The target is an HTH LysR-type domain-containing protein from Pseudomonadota.

Target sequence: MSVQPPRPRLPPLNALRAFEAAARHESFLHAAEELGVTPGAVAQQVKALEAWLRYPLFIRLAQGLRLTERGRAVLPALAGAFDALGLAVQEMRAASLRQEIRIAALPCLAQLWLAPRLARLRAAFPGLQVSVTAQEQPPNMRREPFELALFYLDSPVPGAEAVVLAEDTLFPVCSPALLQAQPLAEPRDLARHVLLRDTAWAGDWPAWLDAAGVAGIDPARGPAFSLYSLALQAAIEGGGVLIGRATLVDDPIRHGLLAAPLAPRLPAATRLTLLVPERLRHAPPMPELVAWMRAEAGR

Starting minibinder: MYKRLLLRAADGSPVAFLLYDPDLRPRVIAVENDDGSFNITVQLLDEDGEPVFSLHEHAPDDDHAVSDDGPVEVVRRR

In silico complex, binder last:
């Protein structure tokens, strides 16, 4: 095979990395912390890069660090190049680690959807090392080491394919024991019940009551929970009525932990969504894993 | 089929709740911070003792974990 011509000469890669980190942090100190070096080393690398380019990239102010206009103009291309390099390195590491699937999930989905299904997932894919981490925000699928993410979304996420696993609905749920103690036959009966609230989804009760045509019920008088799973636990123990999401409560209902005595089921604004990095979507075992996740959501 | 895990702080207030597959075994790791609060990691372990699920929470004091099968292993660290 013939040797291809050499690529264009580059400045030292550490100088480029120092510039990118310092620009993103607007601080040599914080860039140094990220890179595991001293602030002086970061400043020296940036200075070397500026000398190589023959123009400045930063303005040093009394209280900080700012990009020059030229520094700002060139940064997006450099950041994109480092993202591409990072993906290549992840690919190199995946070939060495192979069989690891790390899933990031919204806490309620980790707790109430993934955890109950995890043994079946592992049985279906016995060669995979599967782990789940709960977090409030979708990860940056280009920079963080997650192969999948599971969230309620209504819009696309850059760098990932969004696979809708289920449309969702909202409706009241409570324990069967609560229904035996205090009937809940029609929506206006909710006036005699404790309405459990999740602070992240504070709009659920107002939206459902409006759809059901109920006036004069104030859900704000009931207990509020900072985590949805805790509100659901309170509902299971008979502490009141909660707005359930079909994707989270259909299985507990099937198992007799909850009942859904009232109609209607209100369509949710967000959907149960699996995020898959674009580069992995068609690489084994991802197609089979996505198909399995779709099948589980449809059960 | 699944089991329920409930984690409570010393004052009885709930800290975490999850549903989990009975083929997995829960473990709680509590790491004390300098201010006396705890960083809590709830794990589900496979048959080899390897964690395959992690949930990270913060608690103001020590905690207690109960599952449908009774008390849960809590490993305390500093």
């Amino acid at each position: 095979m013939s040797v291809q011509p050499p690529r264009p000469r580059l400045p030292p890669l550490n100088a480029l990395r120092a510039f990118e980190a310092a620009a993103r942090h607007e601080s040599f100190l914080h860039a140094a912390e990220e890179l595991g070096v001293t602030p002086g080393a970061v400043a020296q690398q940036v200075k070397a890069l500026e000398a190589w380019l023959r123009y400045p990239l930063f303005i040093r102010l009394a209280q900080g660090l700012r990009l020059t206009e030229r520094g700002r103009a060139v940064l997006p291309a450099l950041a994109g190049a480092f993202d591409a390099l990072g993906l290549a390195v992840q690919e190199m590491r995946a070939a060495s680690l192979r069989q690891e699937i790390r899933i990031a999930a919204l806490p309620c989905l980790a707790q109430l959807w993934l955890a109950p299904r995890l043994a079946r997932l592992r049985a279906a894919f016995p060669g995979l090392q599967v782990s789940v981490t709960a977090q409030e925000q979708p990860p940056n699928m280009r920079r963080e080491p997650f192969e999948l993410a599971l969230f309620y979304l209504d819009s696309p996420v850059p760098g990932a394919e969004a696979v809708v696993l289920a449309e969702d609905t909202l409706f009241p749920v409570c324990s069967p024991a609560l229904l035996q103690a205090q009937p809940l036959a029609e929506p206006r009966d909710l006036a005699r019940h404790v309405l459990l609230r999740d602070t992240a989804w504070a709009g659920d009760w107002p939206a459902w009551l409006d759809a059901a045509g109920v006036a004069g019920i104030d859900p704000a008088r009931g207990p509020a929970f900072s985590l949805y799973s805790l509100a659901l636990q309170a509902a299971i123990e008979g502490g009141g009525v909660l707005i359930g999401r079909a994707t989270l409560v259909d299985d507990p209902i099937r198992h007799g932990l909850l009942a859904a005595p009232l109609a209607p089921r209100l369509p949710a604004a967000t959907r149960l969504t699996l995020l898959v990095p674009e580069r992995l979507r068609h690489a084994p075992p991802m197609p089979e894993l996505v198909a399995w996740m779709r099948a589980e959501a449809g059960r | 089929m699944y089991k329920r895990l409930l984690l409570r702080a010393a004052d009885g207030s709930p800290v975490a709740f999850l549903l989990y597959d009975p083929d997995l075994r829960p473990r709680v790791i509590a790491v004390e911070n300098d201010d006396g609060s705890f960083n809590i990691t709830v794990q589900l372990l496979d048959e080899d003792g390897e964690p395959v699920f992690s949930l990270h929470e913060h608690a103001p004091d020590d905690d207690h974990a109960v599952s449908d099968d009774g008390p849960v292993e809590v490993v305390r660290r500093r």

Every structure and effect described here was computed by a prediction model, and none was measured.

The first variant had tryptophan in place of the binder's Phe53, a change predicted to hurt binding. The phenylalanine had packed against target Ala110, Ala115, Leu118 and Val132. Tryptophan kept most of that packing and made a hydrogen bond to the Ala110 backbone, but its larger ring probably suited this nonpolar patch less well. Phe53 stayed.

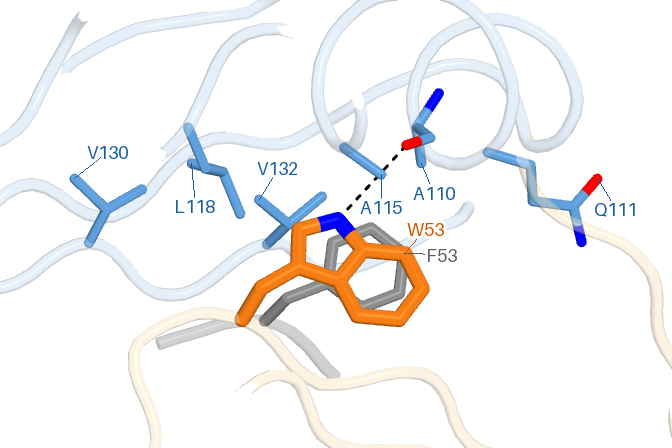
Tryptophan (orange) in place of Phe53 (gray), with target residues in blue, including Ala110, Ala115, Leu118 and Val132. These views use one predicted model apiece and draw its polar contacts as dashes; the text goes by what most predictions agree on, which may be fewer bonds.

With aspartate in place of the binder's Leu18, predicted affinity fell sharply. Leucine had rested against target Gln111 from the second strand, and the model could not place the variant reliably. A short, charged side chain was presumably a poor substitute for that packing.

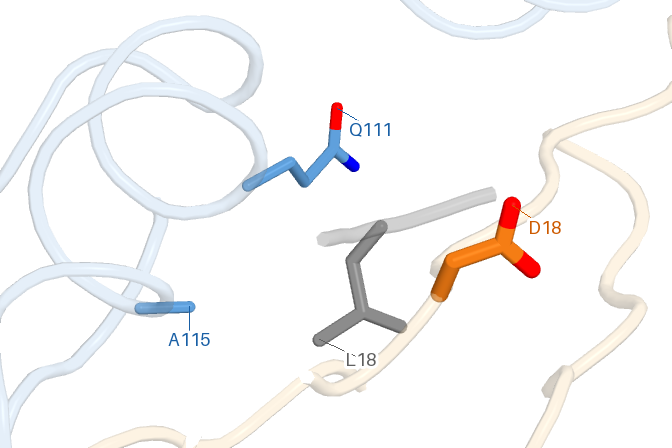
Aspartate in place of Leu18, laid onto the earlier design's pose beside target Gln111 and Ala115.

Following a double change, phenylalanine in place of both Leu18 and Leu55, the binder was predicted to bind more strongly. Both leucines had packed on target Gln111. Phe18 kept that contact, while Phe55, on the fifth strand, also reached target Pro107 and Ala134. The wider coverage could explain the gain, although neither change was tested alone. This became the best design so far.

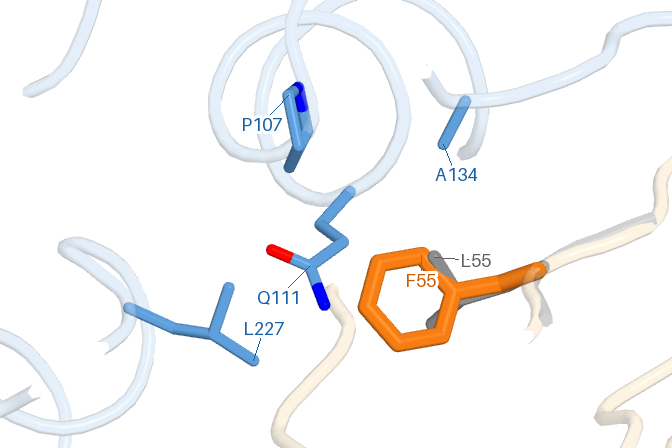
Phenylalanine in place of Leu55, with target Pro107, Gln111, Ala134 and Leu227.

Alanine in place of the binder's Leu19 was predicted to hurt binding badly. This second-strand leucine had made a backbone hydrogen bond with target Gln111 and packed on Leu112. The variant had no dependable binding pose. Alanine can make the same backbone bond, so the lost side-chain packing was the likelier cause.

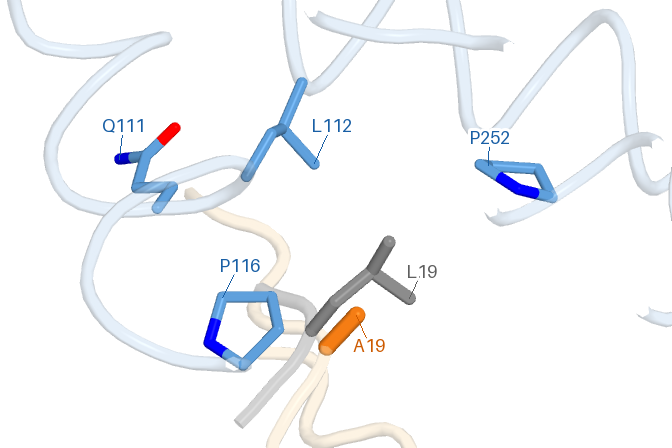
Alanine in place of Leu19, with target Gln111, Leu112, Pro116 and Pro252.

When tyrosine went in place of Leu44, on the binder's fourth strand, computed affinity fell. Leucine had packed on target Ala115, whereas tyrosine lay against Leu118, and binder Tyr2 picked up a contact with target Pro252. The bulkier ring may have fitted less comfortably against the target's helix, so Leu44 was retained.

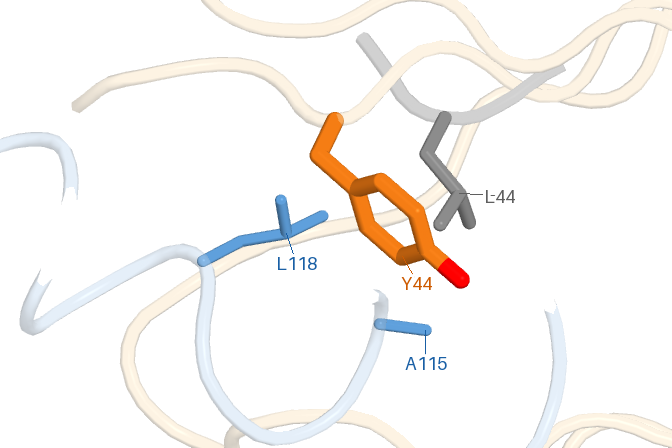
Tyrosine in place of Leu44, with target Ala115 and Leu118.

With leucine in place of Glu50 and tyrosine in place of Phe53, the binder was expected to bind far more weakly, and its position on the target became uncertain. Glu50, in a loop, had made no consistent contact. Tyrosine may have pushed a hydroxyl into the nonpolar patch around target Ala115, Leu118 and Val132, but the two changes could not be separated.

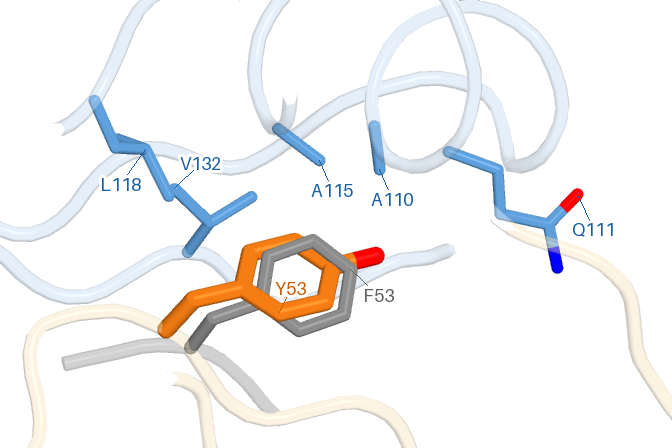
Tyrosine in place of Phe53, with target Ala110, Gln111, Ala115, Leu118 and Val132.

Tryptophan in place of Tyr20, on the binder's second strand, hurt predicted binding. Both rings only grazed target Ala115 and Pro116, so the extra bulk bought no real packing. The contacts did not explain the decline.

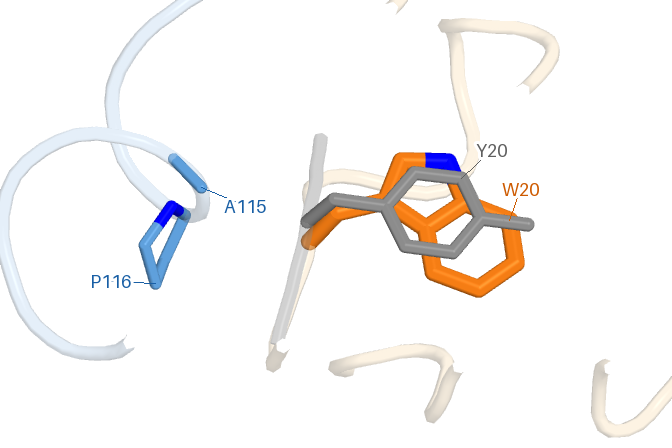
Tryptophan in place of Tyr20, with target Ala115 and Pro116.

When threonine was put in place of the binder's Phe17, modelled affinity dropped steeply. This second-strand residue had packed against target Leu112, Ser229, Gln233 and Ile236, with a backbone hydrogen bond to Ser229. No convincing pose emerged for the variant, probably because threonine was too small and polar to cover that surface.

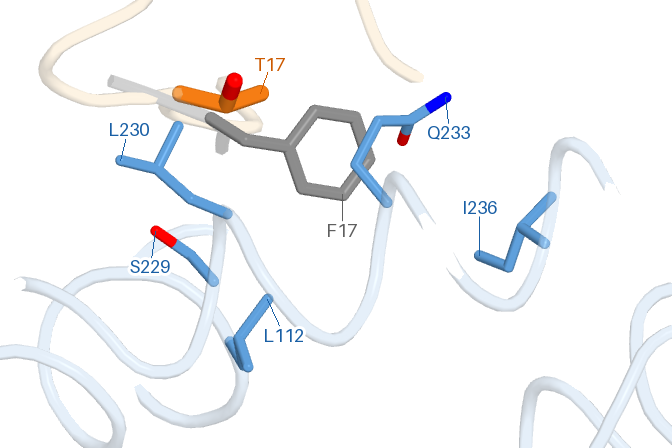
Threonine in place of Phe17, with target Leu112, Ser229, Leu230, Gln233 and Ile236.

With serine in place of Leu19, the binder was predicted to bind much more weakly. As with alanine, the model could not settle on a pose. Both small residues lacked leucine's reach toward target Leu112, which suggested that this packing helped support the backbone bond to target Gln111.

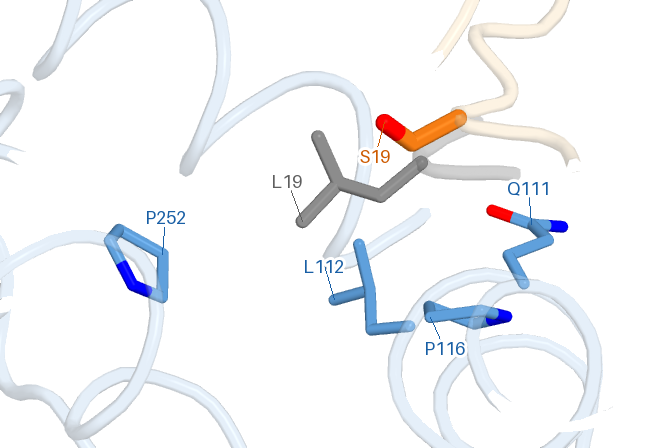
Serine in place of Leu19, with target Gln111, Leu112, Pro116 and Pro252.

Proline in place of the binder's Asp21 helped predicted binding greatly. The aspartate, in a loop, had made a backbone hydrogen bond with target Ala115 and packed on Ala119. Proline gave up that bond but nestled against target Pro116, Leu118 and Ala119. Its ring likely suited this nonpolar helical surface and may have stiffened the loop.

Elsewhere, binder Arg4 formed a salt bridge with target Glu237, while binder Asp23 formed one with target Arg122 and Leu24 packed on that arginine. Binder Phe17 lost its backbone bond to Ser229, and Asp46 stopped packing on Arg122. This variant became the best design so far.

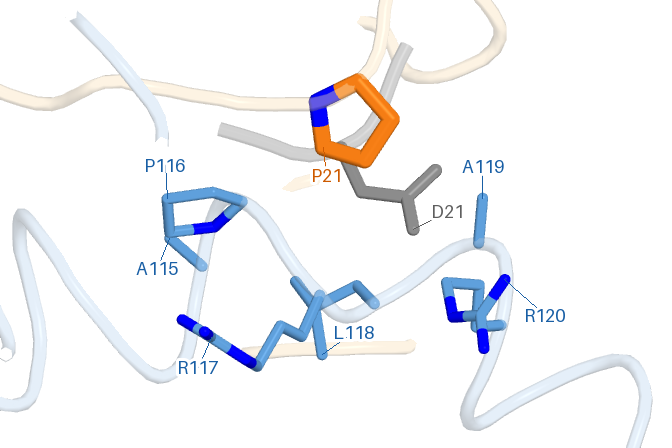
Proline in place of Asp21, with the target's stretch from Ala115 to Arg120.

With asparagine in place of Tyr2 and histidine in place of Phe17, the binder's predicted affinity fell a long way. Tyr2, in the N-terminal loop, had packed on target Pro116, Asp251 and His255 and hydrogen bonded to Asp251. Phe17 had covered the patch around target Leu112 and Ile236. No reliable pose remained, and either shift to a smaller, more polar residue could have been responsible.

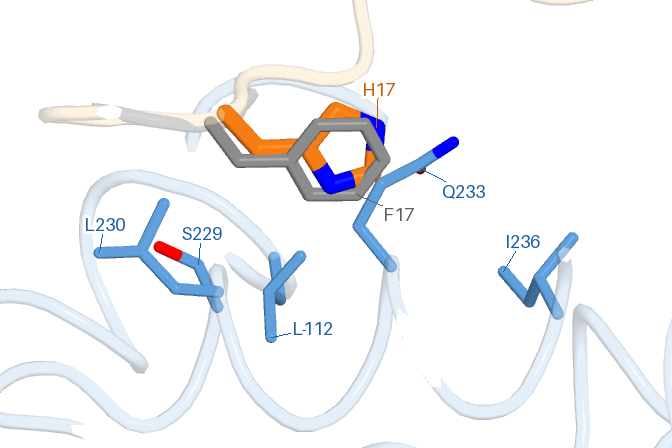
Histidine in place of Phe17, with target Leu112, Ser229, Leu230, Gln233 and Ile236.

With alanine in place of Val52, the binder was predicted to bind about as strongly as before. Like valine, this fifth-strand alanine packed on target Arg122 and made a backbone hydrogen bond with Val130, suggesting that side-chain size mattered little here. Binder Met1 lost its contact with target His255, and binder Glu47 its salt bridge with Arg122. The change was not carried forward.

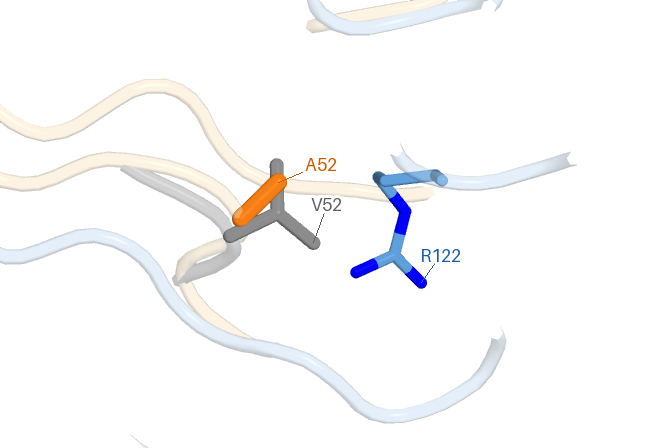
Alanine in place of Val52, with target Arg122.

Tryptophan in place of Val15, on the binder's second strand, was predicted to hurt binding. Valine had only brushed target Leu227 and Leu230, and the much larger ring did no more. The contacts offered no clear reason for the loss.

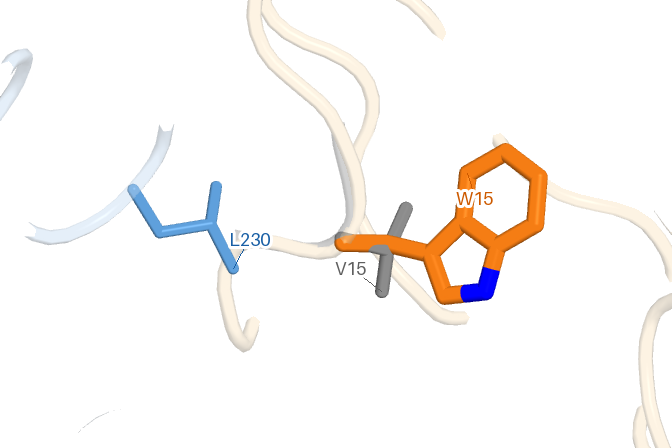
Tryptophan in place of Val15, with target Leu230.

When threonine went in place of the binder's Phe55, computed affinity fell. In the best design so far, the ring had spanned target Ala110, Gln111 and Ala134, whereas threonine packed only on Val132. Binder Leu19 gained a contact with target Pro116, and Met1 lost its contact with His255. Threonine suits strands, but it apparently covered too little of this surface.

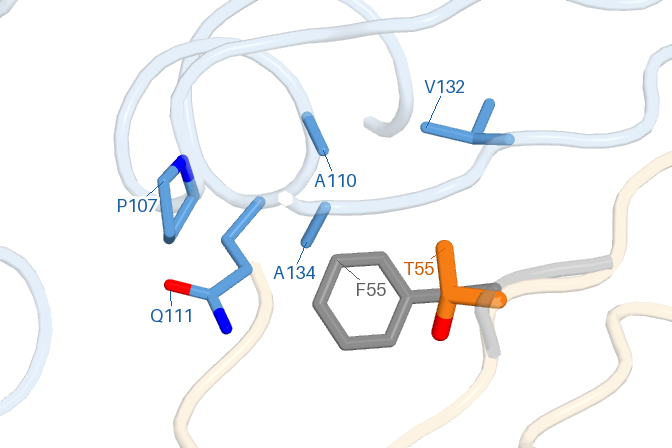
Threonine in place of Phe55, with target Pro107, Ala110, Gln111, Val132 and Ala134.

With arginine in place of Tyr2 and isoleucine in place of Phe55, the binder was expected to bind far more weakly. Arg2 still packed on target Pro116 and His255, hydrogen bonded to the Pro116 backbone and formed a salt bridge with Asp251. However, it also sat near the positive charge of target Arg120. Ile55 packed on target Ala110 and Val132 but no longer reached Gln111 or Ala134.

Binder Leu19 gained packing on target Pro252, and Glu57 a hydrogen bond to Gln111, while the Met1–His255, Pro21–Leu118 and Asp23–Arg122 contacts (binder residue first) disappeared. Charge repulsion and the missing ring at position 55 were both plausible causes.

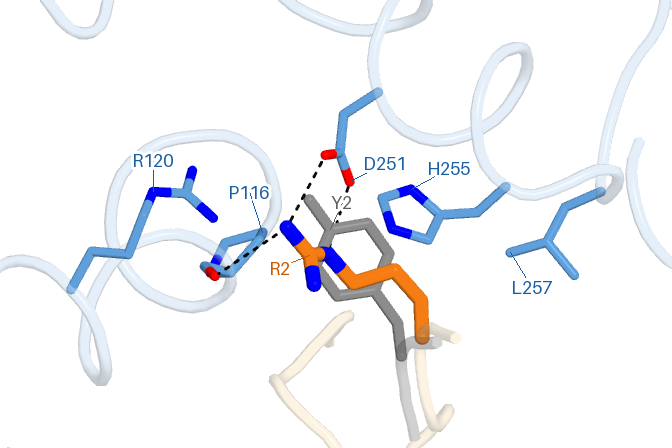
Arginine in place of Tyr2, with target Pro116, Arg120, Asp251, His255 and Leu257.

Phenylalanine in place of the binder's Asp62 helped predicted binding. Neither residue made a steady contact with the target from this loop, so any effect was presumably indirect. Binder Pro14 gained packing on target Leu230, and Phe53 on Leu114, while the Met1–His255, Leu44–Leu118 and Asp46–Arg122 contacts (binder residue first) were lost. These shifts did not clearly explain the gain, but the variant became the best design so far.

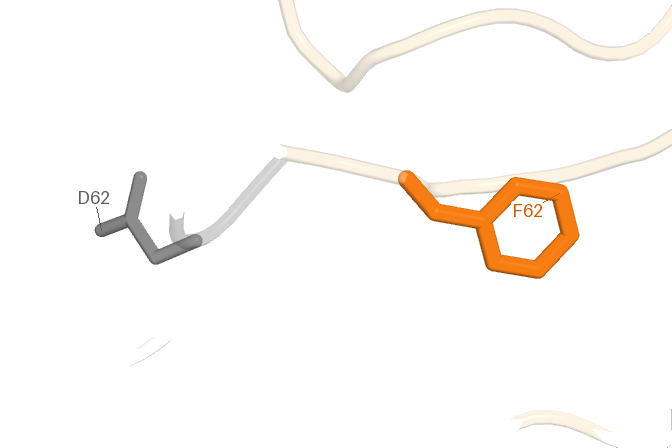
Phenylalanine in place of Asp62, with the old binder laid onto the new pose and no target residue close enough to draw.

When aspartate was put in place of the binder's Phe17, predicted affinity fell heavily. The ring's packing on target Leu112, Ser229, Gln233 and Ile236 gave way to glancing contact with Gln111 and Ser229. Binder Ser54 gained packing on target Ser131, but Leu19 lost its backbone bond to Gln111, Leu6 lost its contact with Gln233, and Pro21 came away from Leu118. As with threonine, removing the large nonpolar ring seemed to unsettle the wider interface.

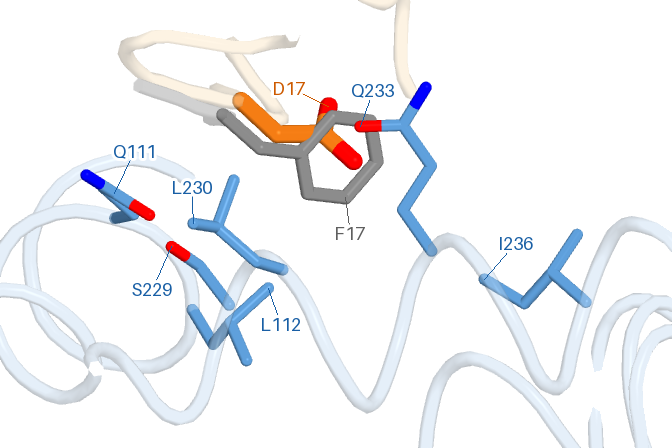
Aspartate in place of Phe17, with target Gln111, Leu112, Ser229, Leu230, Gln233 and Ile236.

The best design overall had phenylalanine in place of Leu18, Leu55 and Asp62, and proline in place of Asp21. It was predicted to bind far better than the starting design, with a confidently modelled interface.

Final sequence: MYKRLLLRAADGSPVAFFLYPPDLRPRVIAVENDDGSFNITVQLLDEDGEPVFSFHEHAPDFDHAVSDDGPVEVVRRR

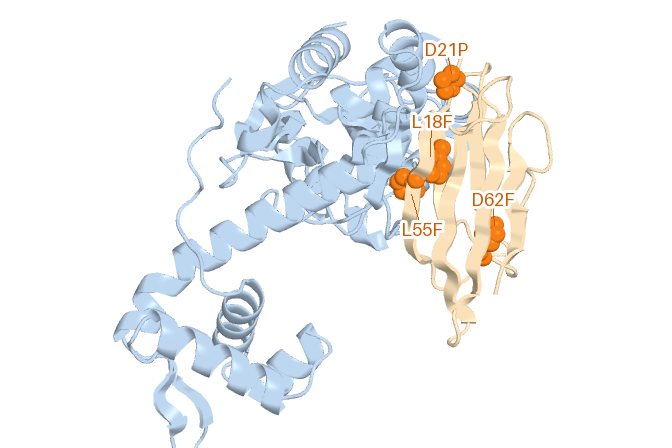
The whole final complex, with the target in pale blue, the binder in pale orange and the side chains that differ from the start as orange spheres.

For this target, the predictions favored nonpolar side chains built around backbone pairing. On the binder's second strand, that meant phenylalanine at 17 against target Leu112 and Ile236, a hydrophobic residue at 18 against Gln111, and leucine at 19 against Leu112 and Pro116. In the following loop, they favored proline at 21 against target Pro116, Leu118 and Ala119.

Binder residues 52, 54 and 56 paired through their backbones with target Val130, Val132 and Ala134. Between them, the predictions favored phenylalanine at 53, beside target Ala115 and Leu118, and at 55, reaching Gln111 and Ala134, while position 52 tolerated alanine. The best design also held Tyr2 against target Asp251 and His255, and Asp23 and Glu47 against target Arg122, though none of these was changed alone. Phe62 was favored for reasons that remained unclear.

The predictions argued against small or polar residues at binder positions 17, 18, 19 and 55, tryptophan at 15, 20 or 53, and tyrosine at 44. More tentatively, they also argued against a positive charge near target Arg120.